Client: Which surface does this minibinder cover? Its target is a protein-tyrosine-phosphatase from Comamonadaceae.

Target sequence: MRNILMVCTANICRSPMAQIVATQVAQRRGLDRGLRIDSAGTHATKGAPQPDSRAKLALEKRGYKVKKGRSRKVETKDFERFDLILAMDQTNLSTLHALCPAQYHHKLELFLASAQPDVHANEVPDPYYGSAQGFERVLDLCEAGVDALLSRLG

Starting binder: SLSEFLSDLSEDELYRYAIKAAIKSLERNIKIMKEALKNNEYSEEEKEAIREALEIFIEMYEEAKEEEKQ

Here is the predicted structure of the unmutated complex.
């Protein structure tokens, strides 16, 4: 069983997009047996908001199915339960290091680490809210990162 | 390297570093969204999505500022 957690700040854009792409690409490739992919935020609000509507639109345009979901904050039990915890950017990674017991630090990586050097970006940037181009770039990076991740898990 | 820098920090130093980094990131995003709302090139639907995200980020910012005081 391989449990993977995608982490960004609010769990409304980057990490849900990475989760959705990874889940459905793995399923299409027959790599989903024994694979469980979730997402969370380093911060969250009581409202547990749905994914951003622009992220949903970008995903649907590329043929991904977007189900209703609720954002959530990373919990202490996540560090034990997940085998690999992938931060969208360095700020997310730093926060995870501060929250994570030392024995589990080896599980923490940048999401794009496995995609180097083929991808010029080390991080998945927050989209420029209000720009569809920003969400398309995030989705491009999610797809590249997922391709590398699934090849690694092989 | 950042990874080596972080590994040398005490638990308290890591916590404070993470809070400051989060606040800086949240401030940057809040500024971007506020400027985007002044830009009339966005549709009303896009502006509504930005307002919703902005509210979420402001709440996270307030919580991070409270944590920093502790």
């Amino acid at each position: 069983m391989r449990n993977i957690l995608m982490v960004c700040t609010a769990n409304i854009c980057r990490s849900p997009m990475a989760q959705i792409v990874a889940t459905q690409v793995a399923q299409r490739r027959g790599l989903d047996r024994g694979l469980r992919i979730d997402s969370a935020g380093t911060h969250a609000t009581k409202g547990a908001p749905q994914p951003d509507s622009r992220a949903k639109l970008a995903l649907e345009k590329r043929g991904y199915k977007v189900k209703k979901g609720r954002s959530r904050k990373v919990e202490t039990k996540d560090f034990e339960r997940f085998d690999l915890i992938l931060a969208m950017d360095q700020t997310n990674l730093s926060t995870l290091h501060a929250l994570c017991p030392a024995q589990y630090h080896h599980k923490l990586e940048l999401f794009l680490a496995s995609a180097q050097p083929d991808v010029h970006a080390n991080e998945v940037p927050d989209p420029y809210y209000g720009s569809a181009q920003g969400f398309e770039r995030v989705l491009d990076l999610c797809e590249a990162g997922v391709d590398a991740l699934l090849s690694r898990l092989g | 390297s950042l990874s080596e820098f972080l590994s040398d920090l005490s638990e308290d130093e890591l916590y404070r570093y993470a809070i400051k980094a989060a606040i800086k990131s949240l401030e940057r995003n809040i500024k971007i969204m506020k400027e985007a709302l002044k830009n009339n090139e966005y549709s009303e639907e896009e502006k509504e999505a930005i307002r919703e995200a902005l509210e979420i980020f402001i709440e996270m910012y307030e919580e991070a500022k409270e944590e920093e005081k502790q």

Consultant: Its three helices cover the target's helical stretch from Q90 to A98 and the loops around A10, H43 and D126 to S131. All structures and changes in binding here come from computation, not experiment. Each variant mutates the working design, meaning the best binder so far.

Client: Binder F57 rests against target A10. What does F57V do?

Consultant: It ranks lower, with no reliable placement on the target. Valine may be too short to replace the ring.

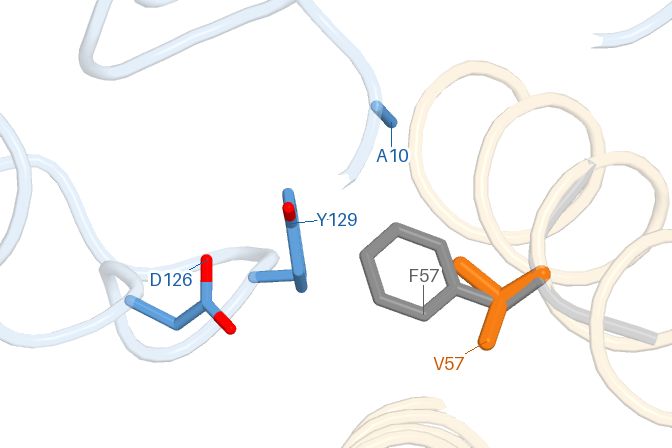
F57V laid onto the earlier pose, with the old side chain gray, the new one orange and target A10, D126 and Y129 blue. These views use one predicted model apiece and draw its polar contacts as dashes; only those that persist from model to model count as bonds in the text.

Client: And A36I, where the alanine grazes target Y129?

Consultant: The predicted effect is negative. No dependable pose emerges, so crowding by the branched isoleucine is only a guess.

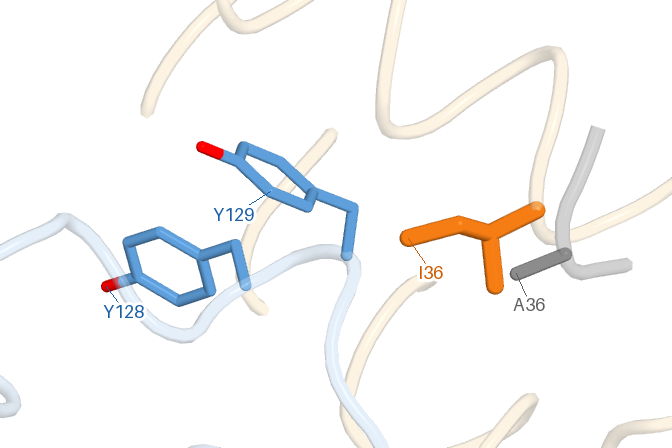
A36I beside target Y128 and Y129.

Client: Binder S3 has no consistent contact. What about S3L?

Consultant: It ranks far higher and becomes the working design. The leucine meets target L93, probably burying hydrophobic surface that serine cannot, although binder A18 loses its packing against target T95.

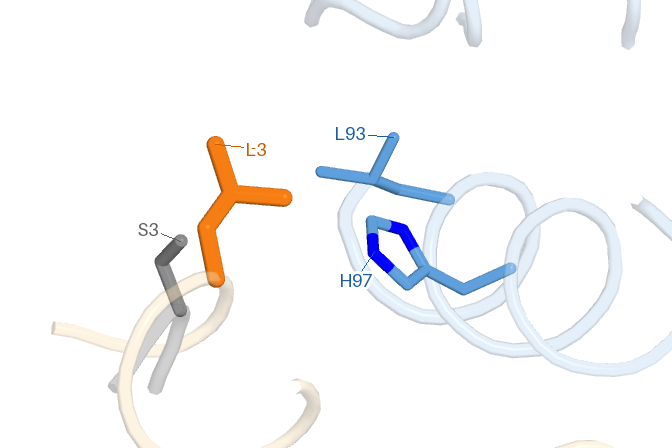
S3L with target L93 and H97.

Client: Binder N29 sits against target D126 and hydrogen-bonds to it. How does N29S fare?

Consultant: The modelled interaction gets much weaker. Serine only brushes target D126 and Y129, apparently too short to fit as the amide does.

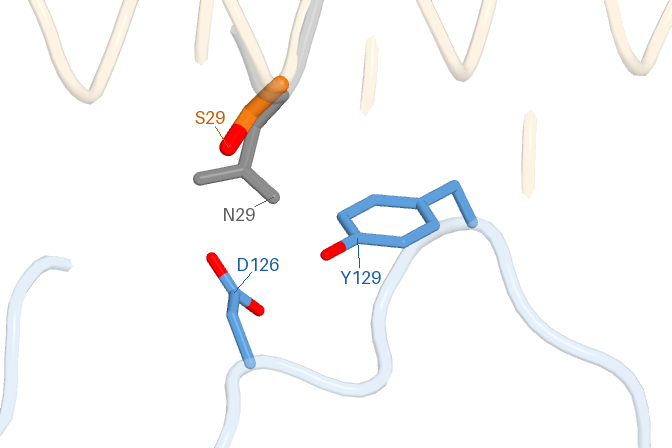
N29S near target D126 and Y129.

Client: What about L3G, at the leucine touching target L93?

Consultant: It comes out far behind in the prediction. Glycine makes no lasting contact, and binder L2, L6 and Y17 lose or change partners, suggesting that leucine steadies this whole patch. Glycine may also loosen the helix.

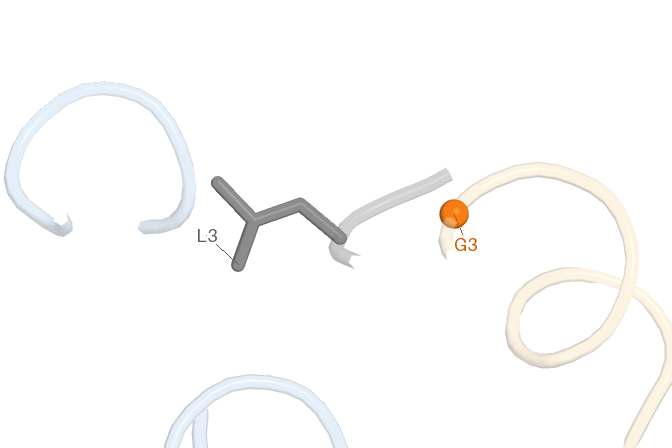
L3G with the old binder laid onto the new pose and no target residue close enough to draw.

Client: Binder A18 skims target S94, T95 and A98. Does A18S matter?

Consultant: The ranking hardly moves, so alanine stays. Serine settles against target S94 and binder S25 meets target T91, without evident benefit.

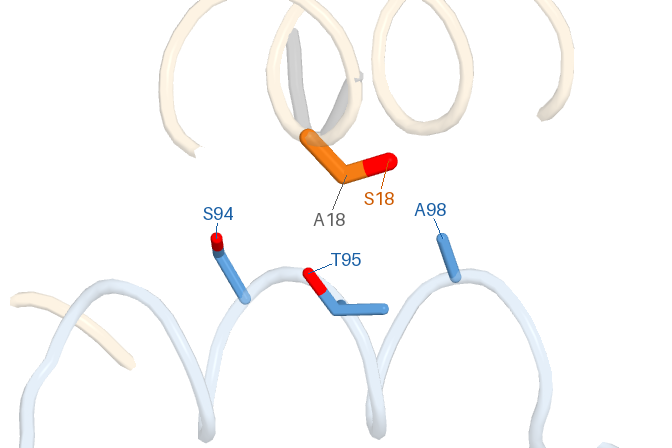
A18S with target S94, T95 and A98.

Client: Binder L6 leans on target S94 and H97. What happens with L6A?

Consultant: It is computed to be highly unfavorable, and the pose becomes uncertain. A methyl group probably cannot span the gap to the target helix.

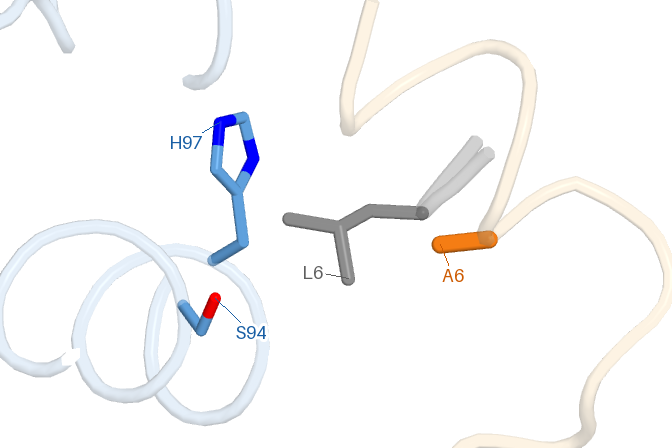
L6A beside target S94 and H97.

Client: And Y17W, where the tyrosine lies against target S94?

Consultant: That ranks far lower. Tryptophan keeps the contact, but binder L2 loses target Q90, and binder L6 loses target S94 and H97. The larger ring may push the first helix away.

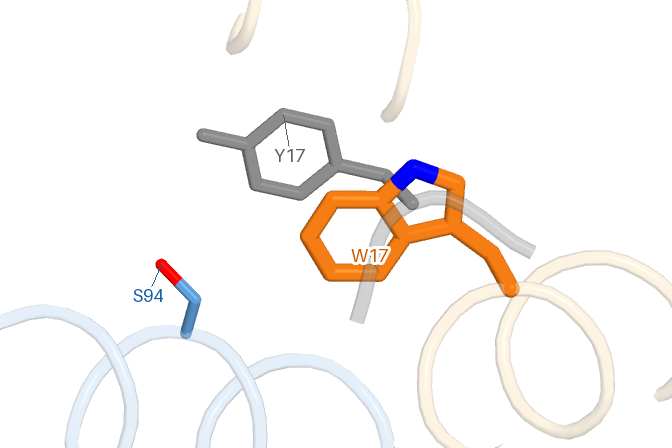
Y17W next to target S94.

Client: Binder I32 contacts target Y128 and Y129. What does I32G do?

Consultant: It comes out ahead in the prediction and joins S3L in the working design. Glycine scarcely reaches target Y129, but binder N29 now packs against that ring and binder A53 against target Y128, while binder I50 loses target G130. Removing bulk may let the neighbors settle closer to the tyrosines.

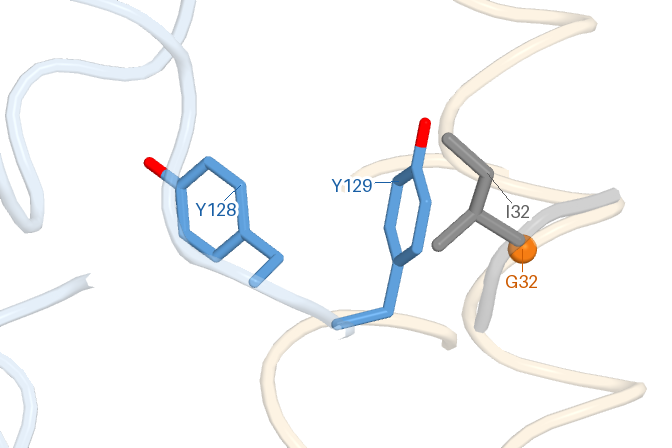
I32G with target Y128 and Y129.

Client: Binder N29 now touches target Y129 while bonding to D126. How about N29W?

Consultant: The predicted effect is strongly negative. The binder adopts a different pose, with tryptophan against target I12, C13, D52 and Y128. The ring presumably cannot fit the amide's place.

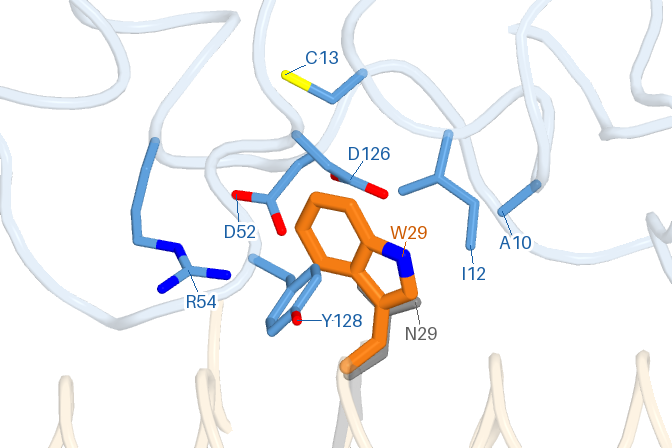
N29W, the old binder laid onto the new pose, with target A10, I12, C13, D52, R54, D126 and Y128.

Client: Binder A49 sits against target R54. What of A49D?

Consultant: It ranks about level and is not kept. Aspartate still touches the arginine, but no salt bridge appears despite the opposite charges.

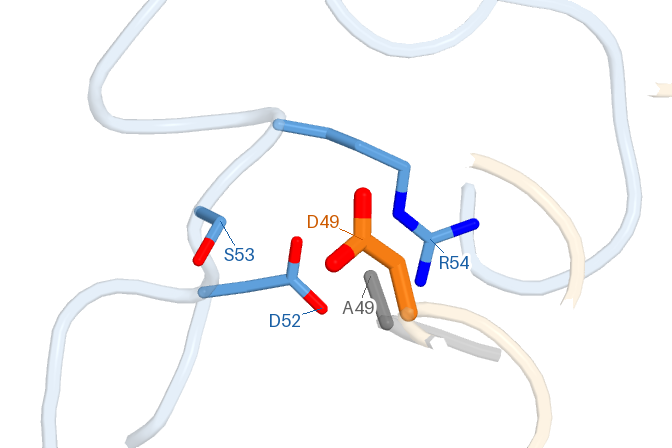
A49D near target D52, S53 and R54.

Client: What does N29S do with G32 present, when the asparagine contacts target D126 and Y129?

Consultant: It ranks far lower here too. Serine keeps the hydrogen bond to target D126 but loses the packing against both residues, so that bond alone seems insufficient. New contacts from binder S25 and Y42 do not compensate.

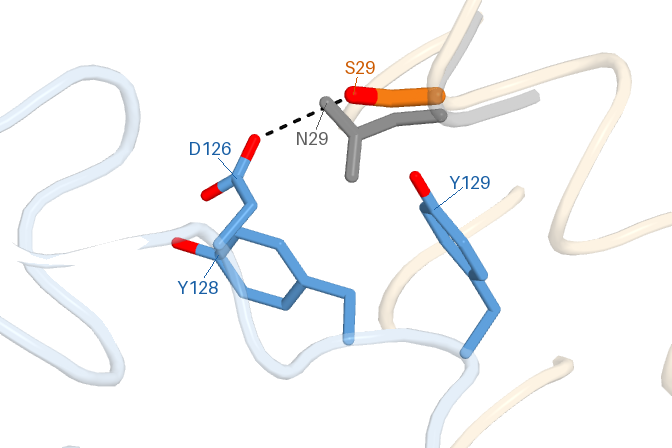
N29S with target D126, Y128 and Y129.

Client: And Y15R, where the tyrosine just brushes target A98?

Consultant: The predicted effect is neutral, and tyrosine stays. Arginine makes the same glancing contact, suggesting a peripheral position.

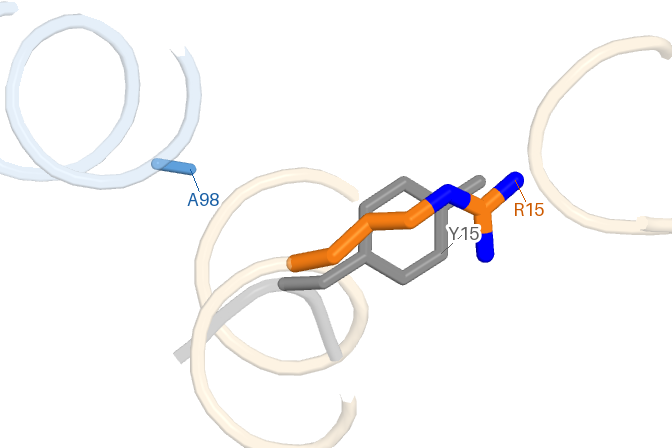
Y15R beside target A98.

Client: Binder L14 rests on target H97 and A98. How does L14E compare?

Consultant: It ranks about the same, so leucine remains. Glutamate keeps that packing and hydrogen-bonds to target H97 and the A98 backbone. The cost of stripping water from its charge may cancel the gain.

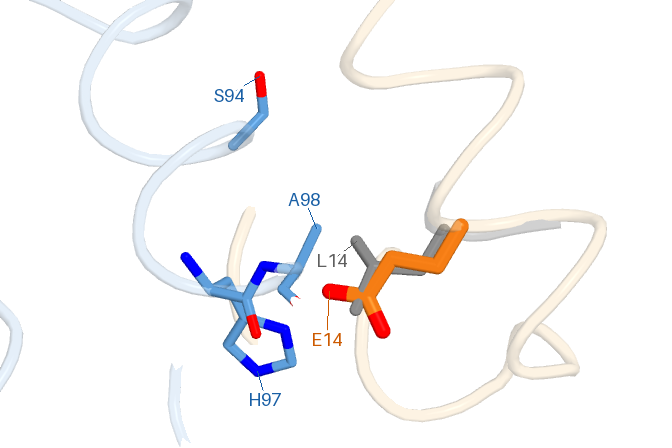
L14E with target S94, H97 and A98.

Client: What about E63A, at a glutamate grazing target K73?

Consultant: The modelled interaction is essentially unchanged, and the mutation is dropped. Alanine has no regular partner, so the charge pairing probably contributes little.

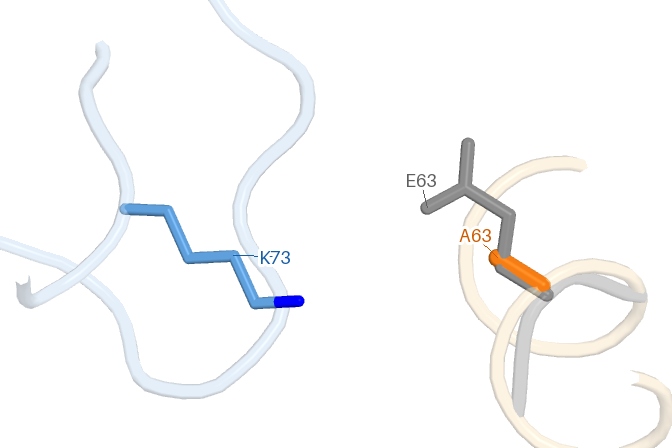
E63A near target K73.

Client: Binder F57 now lies against target A10 and Y128. What does F57Q do?

Consultant: It is computed to be very unfavorable. Glutamine keeps target Y128 but loses A10, and binder A18, I56 and E59 also lose contacts. Together with F57V, this suggests a need for a large nonpolar side chain.

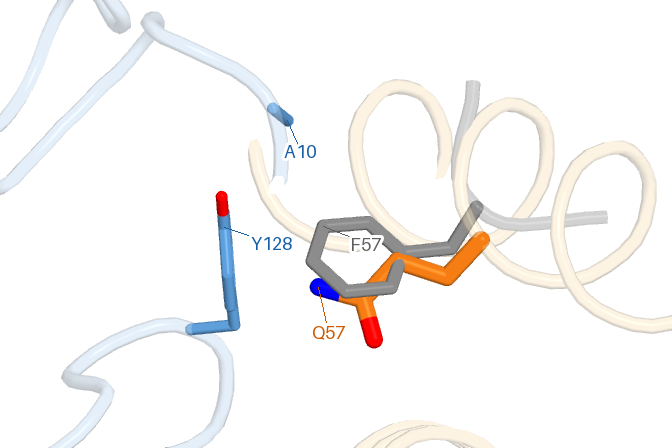
F57Q with target A10 and Y128.

Client: Binder E59 touches target T45. And E59D?

Consultant: The prediction is roughly a tie, so glutamate stays. The shorter aspartate only skims target K46, but binder I56 takes up the contact with target T45, perhaps compensating.

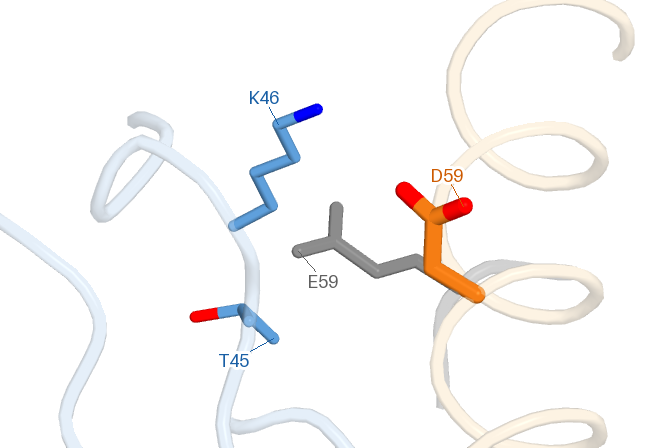
E59D beside target T45 and K46.

Client: Binder A22 lightly touches target H43, T91 and T95. How does A22V rank?

Consultant: About equally, and it is not adopted. Valine fits against target H43 and T91, while binder F57 loses target A10, so gains and losses may balance.

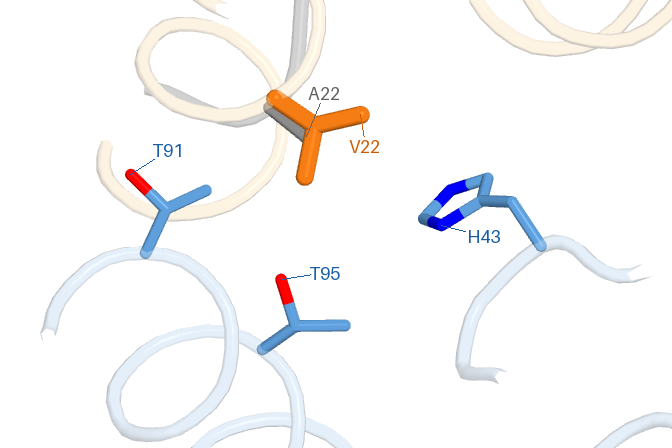
A22V with target H43, T91 and T95.

Client: Which design is best overall?

Consultant: The one carrying S3L and I32G, which ranks far higher than the start and has a confidently predicted interface.

Its sequence: SLLEFLSDLSEDELYRYAIKAAIKSLERNIKGMKEALKNNEYSEEEKEAIREALEIFIEMYEEAKEEEKQ

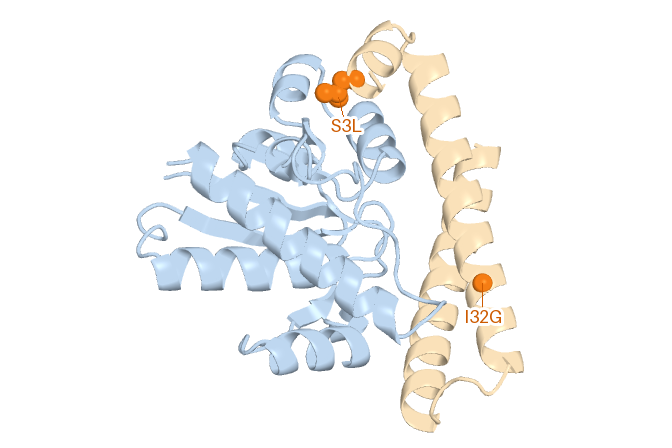
The final complex, target pale blue and binder pale orange, with the changes S3L and I32G as orange spheres.

Client: So what does this target want from a binder?

Consultant: Along the target helix bearing L93, S94 and H97, the predictions favor hydrophobic leucines at binder positions 3 and 6, with tyrosine at 17. Over the loops, they favor asparagine at 29, both packing and hydrogen-bonding at target D126, and phenylalanine at 57 against target A10 and Y128. Near target Y129, small residues do better: glycine at binder position 32 and alanine at 36.

Binder positions 14, 15, 18, 22, 49, 59 and 63 tolerate the substitutions tried, without predicted gain. The changes to avoid, going by the predictions, are trimming L3 or L6, enlarging Y17 or A36, resizing N29 in either direction, and making F57 smaller or polar.